The target is a dinitrogenase iron-molybdenum cofactor biosynthesis domain-containing protein from Eubacteriales.

Target sequence: MLYKIAVASSDGKVINQHFGRTETFYISEVNDNRSYHLLEERRIRAICMGGEHDASALNTIADKLADCKYVLVSQIGPGAEYVLNQKGVTVLVIRDYFDNAIQKLMEYDEKVNFIY

Starting antibody Fv, numbered sequentially along each chain: VH: EVQLVESGGGLVQPGGSLRLSCAASGFTFSYYFMNWVRQAPGKGLEWVGEIRNKRKGYTTHYAESVKGRFTISRDDSKNSLYLQMNSLKTEDTAVYYCARTHRPVRNPSEEDADKGPWGQGTTVTVSS VL: DIVMTQTPLSLSVTPGQPASISCKSSQSVDFHFGAVFLNWVLQKPGQSPQRLIYEASKRASGVPDRFSGSGSGTDFTLKISRVEAEDVGVYYCMQSLETRTFGQGTKLEIK

Computed backbone of the complex, before any changes:
């Protein structure tokens, strides 16, 4: 029961980035024994360059995250969340330490659903 | 189409036993947690208990009112859920429904909206 | 156990008028990421129960948008903006945070 999560972080220690302003997503893989491990740091061009973006750029970025079941961010606009949801990615908003946030996510995933 | 069909209800004396069945079709039964819910005549809904799937060890949980008397089991090869009821009391008189809960989803918002994961019910009457 | 208390237990409404049902839990049913484990279930006359609202405010598939749910923590509300004849039945709130428990039900009738 493996799934990927993308975390918007500037330092890999805290979840502190707005979806549209982050240039790096930390990709982890979660298993069903409440453990995870970092797979890669995925560089993605920031969407909000001066507070402006278009639907094409957003779809391209969402495609690069479409292998993730979840995206953890500190902030996201409803347009970006909608595009991610259309690609099967659930967006969760949290400001917390990396490990604590992923522990809460694993509890959340088990509570609301799971992959067999 | 998703279907759950309960059977095995009937008339039984206090202290007796009865086994209910729930036949599932139209979905992958083995992925889901399954529940029993009952409704006494003229009364509201009461949760009876749940059984989890194989990955969660087929663990069970029960309402306090039935704990120790009722046992939930399942046979994934037969897409069937069971409720063994022992030491029946008159207050166990009810329509018994099976329902599925907690499903595997790739996107939680897309799979929780299914209509009618409840069966039509089977009636148990406990009377002298 | 988490006890669920509904008010009113009976409601008589003129068609086209709004209706509101309250549900109170003995403990918070909030969870991580703003999830709320509060559900609304409708049992129409002569039918099995069916899911109406999940996570306090999300409509199940096929549920008309005149139904809306709100609330968090311990206080929840189901609203029907314009009651129709097909809405008659008994409405239950149900928590799913710890096991499952139902409210007593609210019977909705048409005047």
């Amino acid at each position: 029961m493996l799934y990927k999560i993308a975390v918007a972080s500037s330092d890999g220690k805290v979840i502190n980035q707005h979806f549209g302003r982050t240039e790096t997503f930390y990709i982890s893989e979660v298993n069903d024994n409440r453990s995870y491990h970092l797979l890669e740091e995925r560089r993605i061009r920031a969407i909000c360059m001066g507070g402006e973006h278009d639907a094409s750029a957003l779809n391209t970025i969402a495609d690069k995250l479409a292998d993730c079941k979840y995206v953890l961010v500190s902030q996201i606009g409803p347009g970006a969340e909608y595009v991610l949801n259309q690609k099967g990615v659930t967006v969760l908003v949290i400001r917390d330490y990396f490990d604590n946030a992923i522990q809460k996510l694993m509890e959340y995933d088990e509570k609301v659903n799971f992959i067999y | 189409e998703v279907q759950l069909v309960e059977s095995g209800g009937g008339l039984v004396q206090p202290g007796g036993s009865l086994r209910l069945s729930c036949a599932a079709s139209g979905f992958t039964f083995s992925y889901y947690f399954m529940n029993w819910v009952r409704q006494a005549p003229g009364k509201g809904l009461e949760w009876v208990g749940e059984i989890r799937n194989k990955r969660k060890g087929y663990t069970t949980h029960y309402a306090e009112s039935v704990k120790g008397r009722f046992t939930i089991s399942r046979d994934d090869s037969k897409n069937s859920l069971y409720l063994q009821m022992n030491s029946l009391k008159t207050e166990d008189t009810a329509v018994y429904y099976c329902a599925r809960t907690h499903r595997p989803v790739r996107n939680p918002s897309e799979e929780d909206a299914d209509k009618g994961p409840w069966g039509q019910g089977t009636t148990v009457t406990v009377s002298s | 156990d988490i006890v669920m208390t509904q008010t009113p237990l009976s409601l008589s409404v003129t068609p086209g008028q709004p209706a509101s049902i309250s549900c109170k839990s003995s403990q918070s049913v909030d969870f991580h990421f703003g999830a709320v484990f509060l559900n609304w279930v409708l049992q129409k006359p002569g039918q099995s129960p069916q899911r109406l609202i999940y996570e306090a405010s999300k409509r199940a598939s096929g549920v008309p948008d005149r139904f809306s749910g709100s609330g968090s923590g311990t206080d929840f509300t189901l609203k029907i903006s314009r009651v129709e004849a097909e809405d008659v039945g008994v409405y239950y709130c149900m928590q799913s945070l710890e096991t499952r428990t139902f409210g007593q039900g609210t019977k909705l009738e048409i005047k």

Every structure and outcome here comes from computed models of the complex, not from measurement.

The first trial puts tyrosine in place of light Phe31 and is predicted to be harmless. Phenylalanine rests against target Glu107, Tyr108 and Lys111, and tyrosine keeps the latter two. The added hydroxyl brings no evident benefit, so the starting design remains the baseline.

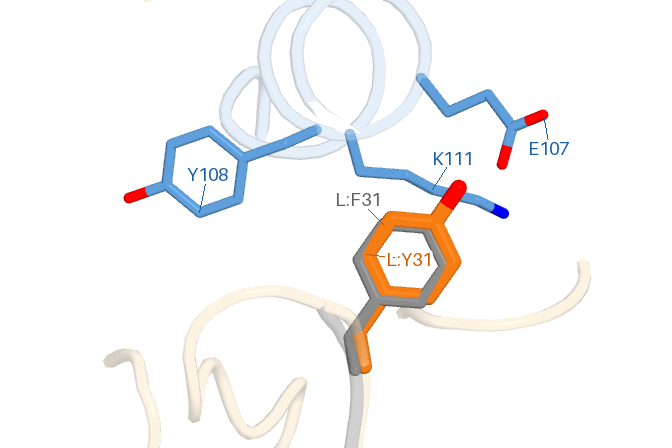
Tyrosine (orange) in place of light Phe31 (gray), beside target Glu107, Tyr108 and Lys111 (blue). Here and below, any dashes link polar atoms that lie close in one sampled model; the text counts only contacts that most of the models share.

Next come asparagine in place of heavy Arg55 and tyrosine in place of heavy His102, which together leave the ranking about level. Arg55's salt bridge to target Asp32 goes, as does light His32's hydrogen bond to target Glu107, while heavy 102 stays peripheral. A new salt bridge from heavy Arg52 to target Glu110 may help compensate. Neither mutation is kept.

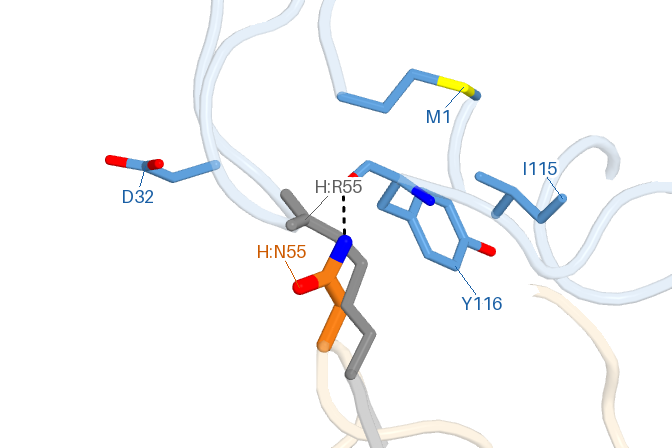
Asparagine in place of heavy Arg55, with target Met1, Asp32, Ile115 and Tyr116.

Asparagine in place of heavy Val105 ranks about the same and is not adopted. Valine touches target Asn113, whereas asparagine finds no lasting partner. The antibody shifts, bringing heavy Lys56 against target Glu110.

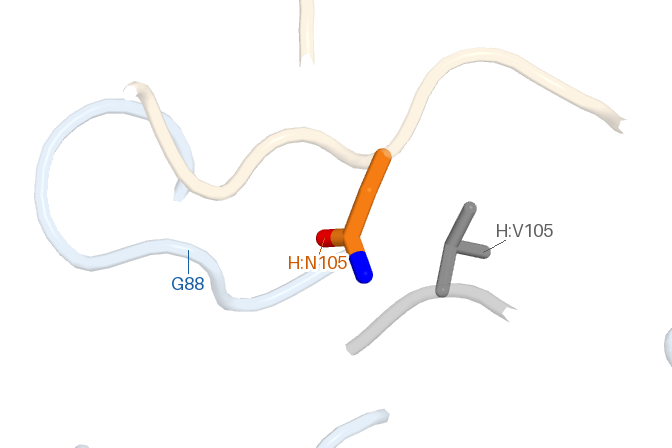
Asparagine in place of heavy Val105, with target Gly88 and the old binder overlaid on the new pose.

With leucine in place of light Phe33, the design ranks far worse. The ring sits in a largely hydrophobic patch between a target strand and helix, made of Leu92, Ile94, Lys104, Leu105 and Tyr108. The mutant cannot be placed reliably, so its contacts are unknown, but hydrophobicity alone seems insufficient here.

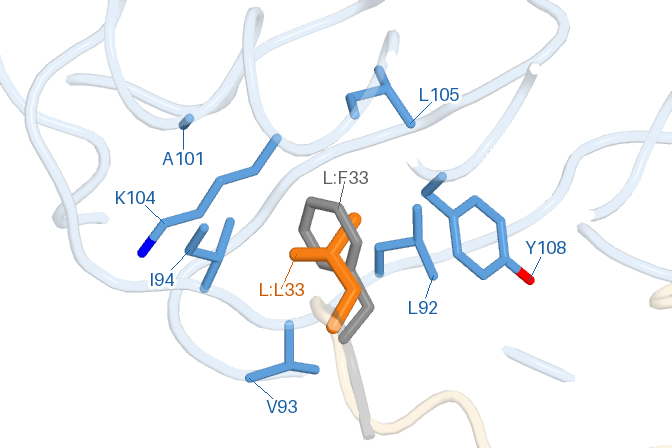
Leucine in place of light Phe33, among target Leu92, Ile94, Lys104, Leu105 and Tyr108.

Alanine in place of heavy Val105 is predicted to be harmless. Again the contact with target Asn113 disappears and the antibody moves. Since both a polar and a small replacement are tolerated, that contact looks dispensable. The baseline is unchanged.

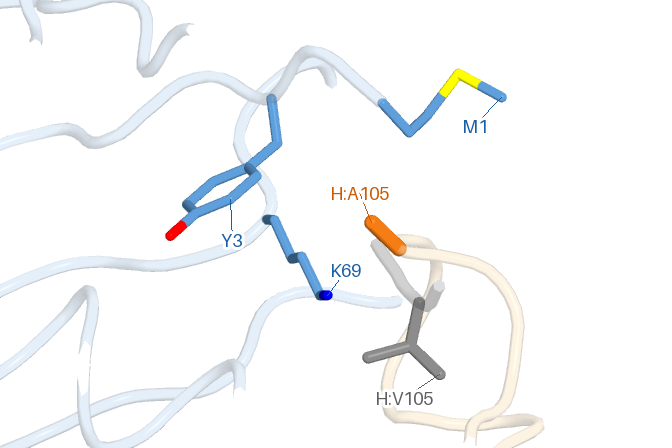
Alanine in place of heavy Val105, with target Met1, Tyr3 and Lys69 and the old binder overlaid on the new pose.

Pairing aspartate in place of light Phe31 with phenylalanine in place of light Ala35 is predicted to be very harmful. Both original residues touch target Tyr108, and the mutant has no dependable modelled position. Trading a ring for a charge near target Glu107 could hurt, as could crowding at light 35, but this trial cannot separate them.

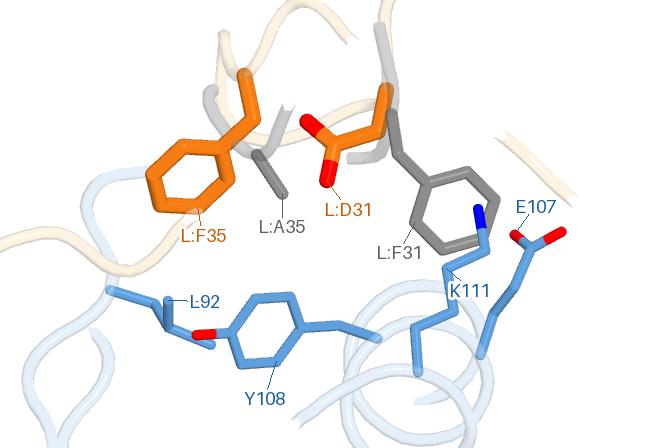
Aspartate in place of light Phe31 and phenylalanine in place of light Ala35, with target Leu92, Glu107, Tyr108 and Lys111.

Valine in place of light Phe33 ranks worse. It still meets target Lys104 and Tyr108 but loses Leu92, Ile94 and Leu105, and in the shifted complex light Glu55 hydrogen-bonds to target Tyr108. Both aliphatic replacements fall short, suggesting that the patch prefers a broad, flat ring. Size alone does not explain why valine fares less badly than leucine.

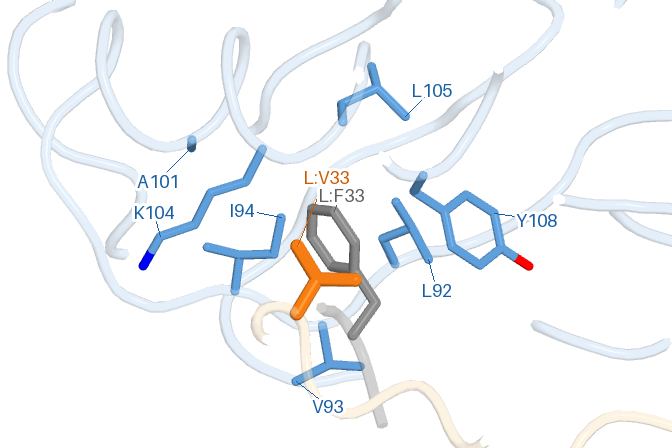
Valine in place of light Phe33, among target Leu92, Ile94, Lys104, Leu105 and Tyr108.

Putting asparagine in place of light Phe31 makes the design rank far worse. No trustworthy arrangement emerges once the ring lying along the target helix is removed. Given that tyrosine is tolerated, the aromatic surface is probably what matters.

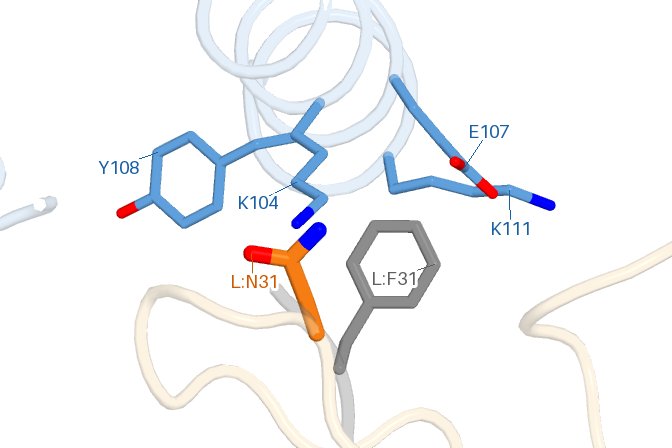
Asparagine in place of light Phe31, near target Lys104, Glu107, Tyr108 and Lys111.

Phenylalanine in place of light Leu97 ranks better and enters the baseline. The backbone hydrogen bond to target Lys111 survives, and the ring now also leans on that lysine, whose long hydrocarbon stem plausibly suits it. An accompanying shift may contribute: heavy Pro108 reaches target Asn85, while light Ala35 leaves target Tyr108.

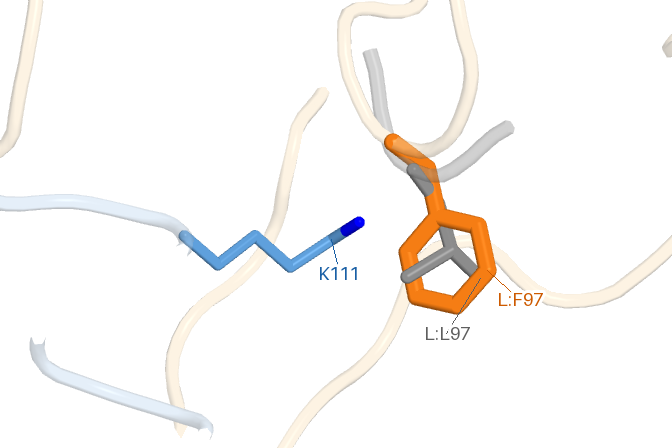
Phenylalanine in place of light Leu97, beside target Lys111.

Lysine in place of heavy Thr101 and isoleucine in place of heavy Pro104 are jointly predicted to be helpful, and both are carried forward. They keep their respective target partners, Phe114 and Val112. The gains lie elsewhere: heavy Arg55 and Asn107 hydrogen-bond to the target backbone at Tyr116 and Asn85 respectively, and heavy Arg103 meets target Ile115. CDR-H3 may settle differently, though neither mutation can be credited alone.

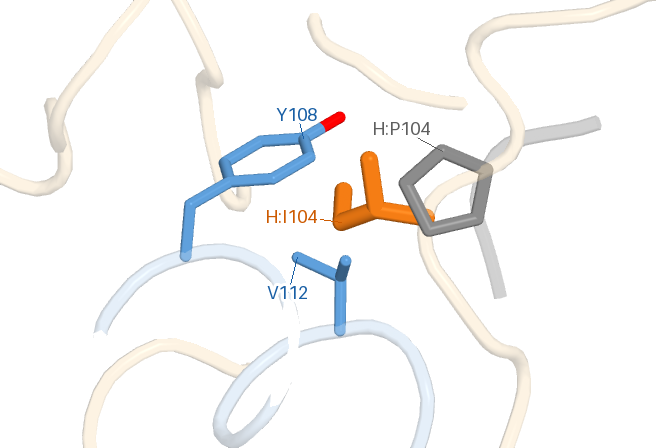
Isoleucine in place of heavy Pro104, with target Tyr108 and Val112.

Lysine in place of heavy Arg106 is predicted to be harmful. Either side chain lies against target Thr90 and Leu92, but light Phe33 loses touch with target Leu72. With charge conserved, arginine's reach or flat guanidinium group may be what supports the local fit.

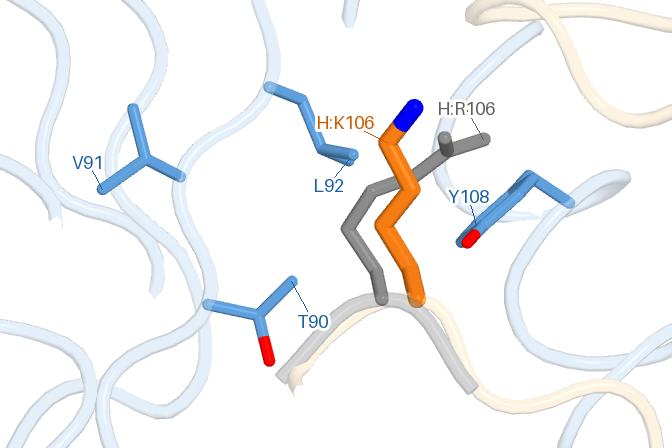
Lysine in place of heavy Arg106, with target Thr90, Val91, Leu92 and Tyr108.

With aspartate in place of heavy His102, the design ranks better and becomes the baseline. Old and new residues alike only graze target Phe114, so the contacts do not explain the gain.

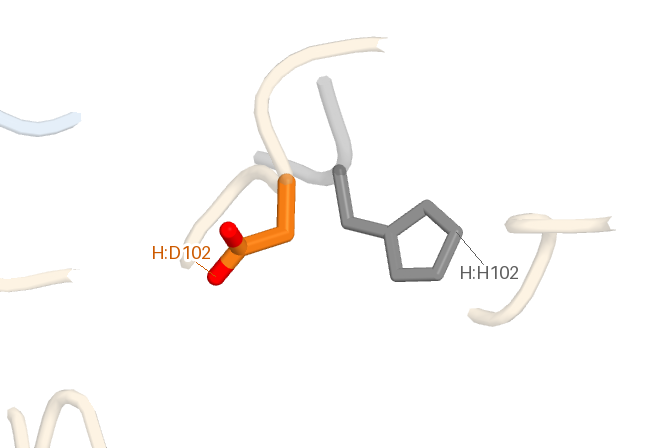
Aspartate in place of heavy His102, with no target residue near enough to draw.

Leucine in place of light Phe37 ranks worse. It still touches target Lys111 and Val112, and heavy Lys56 picks up target Glu110, but light Phe97 no longer rests on target Lys111. The ring at light 37 may help hold that lysine against its other aromatic partner.

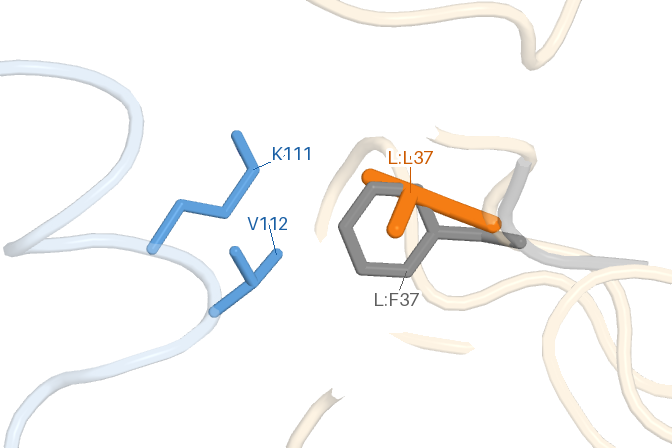
Leucine in place of light Phe37, beside target Lys111 and Val112.

Aspartate in place of heavy Asn107 is predicted to be strongly harmful. Asparagine nestles against target Asn85 and hydrogen-bonds to its backbone, while aspartate hardly reaches it. Their shapes are similar, so the likely cause is the exchange of an amide, which can donate a hydrogen bond, for a charged carboxylate, which cannot.

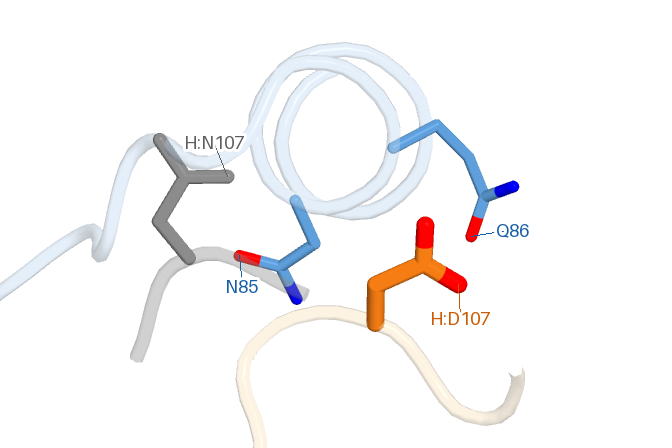
Aspartate in place of heavy Asn107, with target Asn85 and Gln86 and the old binder overlaid on the new pose.

A trial of valine in place of heavy Arg103 ranks worse. Arginine spans target Phe114 and Ile115, whereas valine keeps only Phe114, presumably for lack of length. A new contact between heavy Lys56 and target Glu110 does not make up the difference.

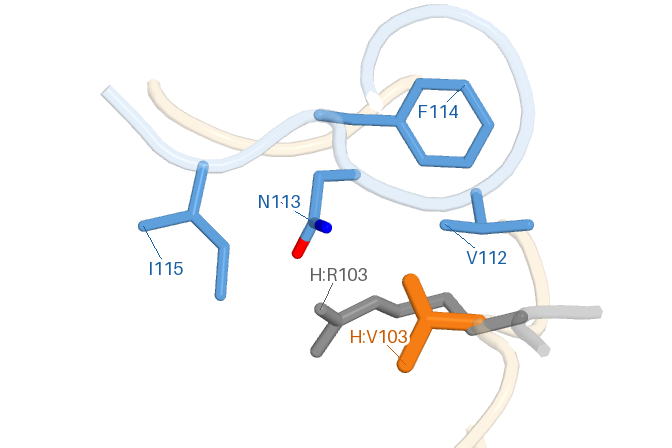
Valine in place of heavy Arg103, with target Val112, Asn113, Phe114 and Ile115.

Glutamate in place of light His32 ranks far worse. Histidine touches target Lys104 and hydrogen-bonds to target Glu107. Glutamate retains only the lysine contact, probably because the two carboxylates repel. Heavy Arg106 also loses target Thr90.

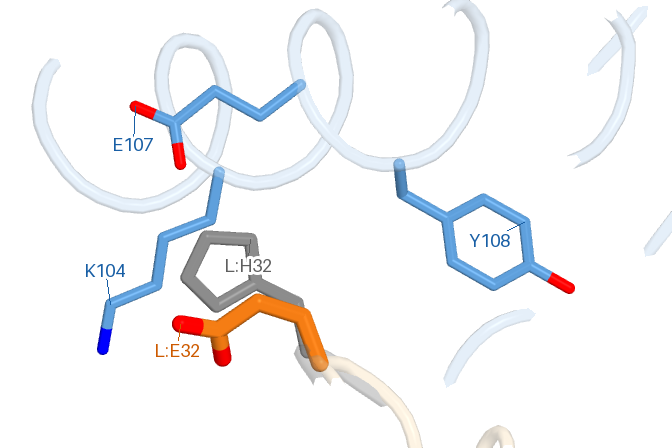
Glutamate in place of light His32, near target Lys104, Glu107 and Tyr108.

The best design overall ranks far better than the start. It carries phenylalanine in place of light Leu97, lysine in place of heavy Thr101, aspartate in place of heavy His102 and isoleucine in place of heavy Pro104.

Final sequence: VH: EVQLVESGGGLVQPGGSLRLSCAASGFTFSYYFMNWVRQAPGKGLEWVGEIRNKRKGYTTHYAESVKGRFTISRDDSKNSLYLQMNSLKTEDTAVYYCARKDRIVRNPSEEDADKGPWGQGTTVTVSS VL: DIVMTQTPLSLSVTPGQPASISCKSSQSVDFHFGAVFLNWVLQKPGQSPQRLIYEASKRASGVPDRFSGSGSGTDFTLKISRVEAEDVGVYYCMQSFETRTFGQGTKLEIK

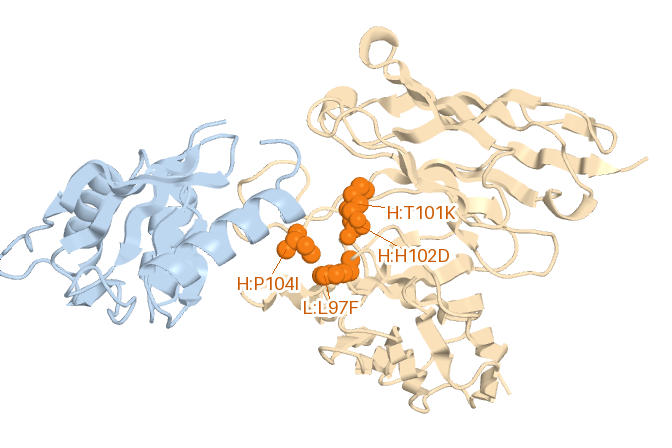
The final complex, with the target pale blue, the binder pale orange and side chains that differ from the start as orange spheres.

Against this target, the predictions favor light-chain aromatics around the helix running through target Lys104, Tyr108 and Lys111. That means phenylalanine at light 33 for the hydrophobic patch, phenylalanine or tyrosine at light 31, and phenylalanines at light 37 and 97 around target Lys111. Histidine at light 32 supplies a hydrogen-bond partner for target Glu107.

On the heavy chain, they favor the Asn107 amide against the backbone of target Asn85, and long arginines at 103 and 106 for the target's tail and strand. Heavy Lys101 and Ile104 are supported as a pair, heavy Asp102 helps for no visible reason, and heavy 105 tolerates both replacements tried. The changes to avoid, by these models, are removing the light-chain rings, shortening either of those arginines, and placing an acid at light 32 or heavy 107.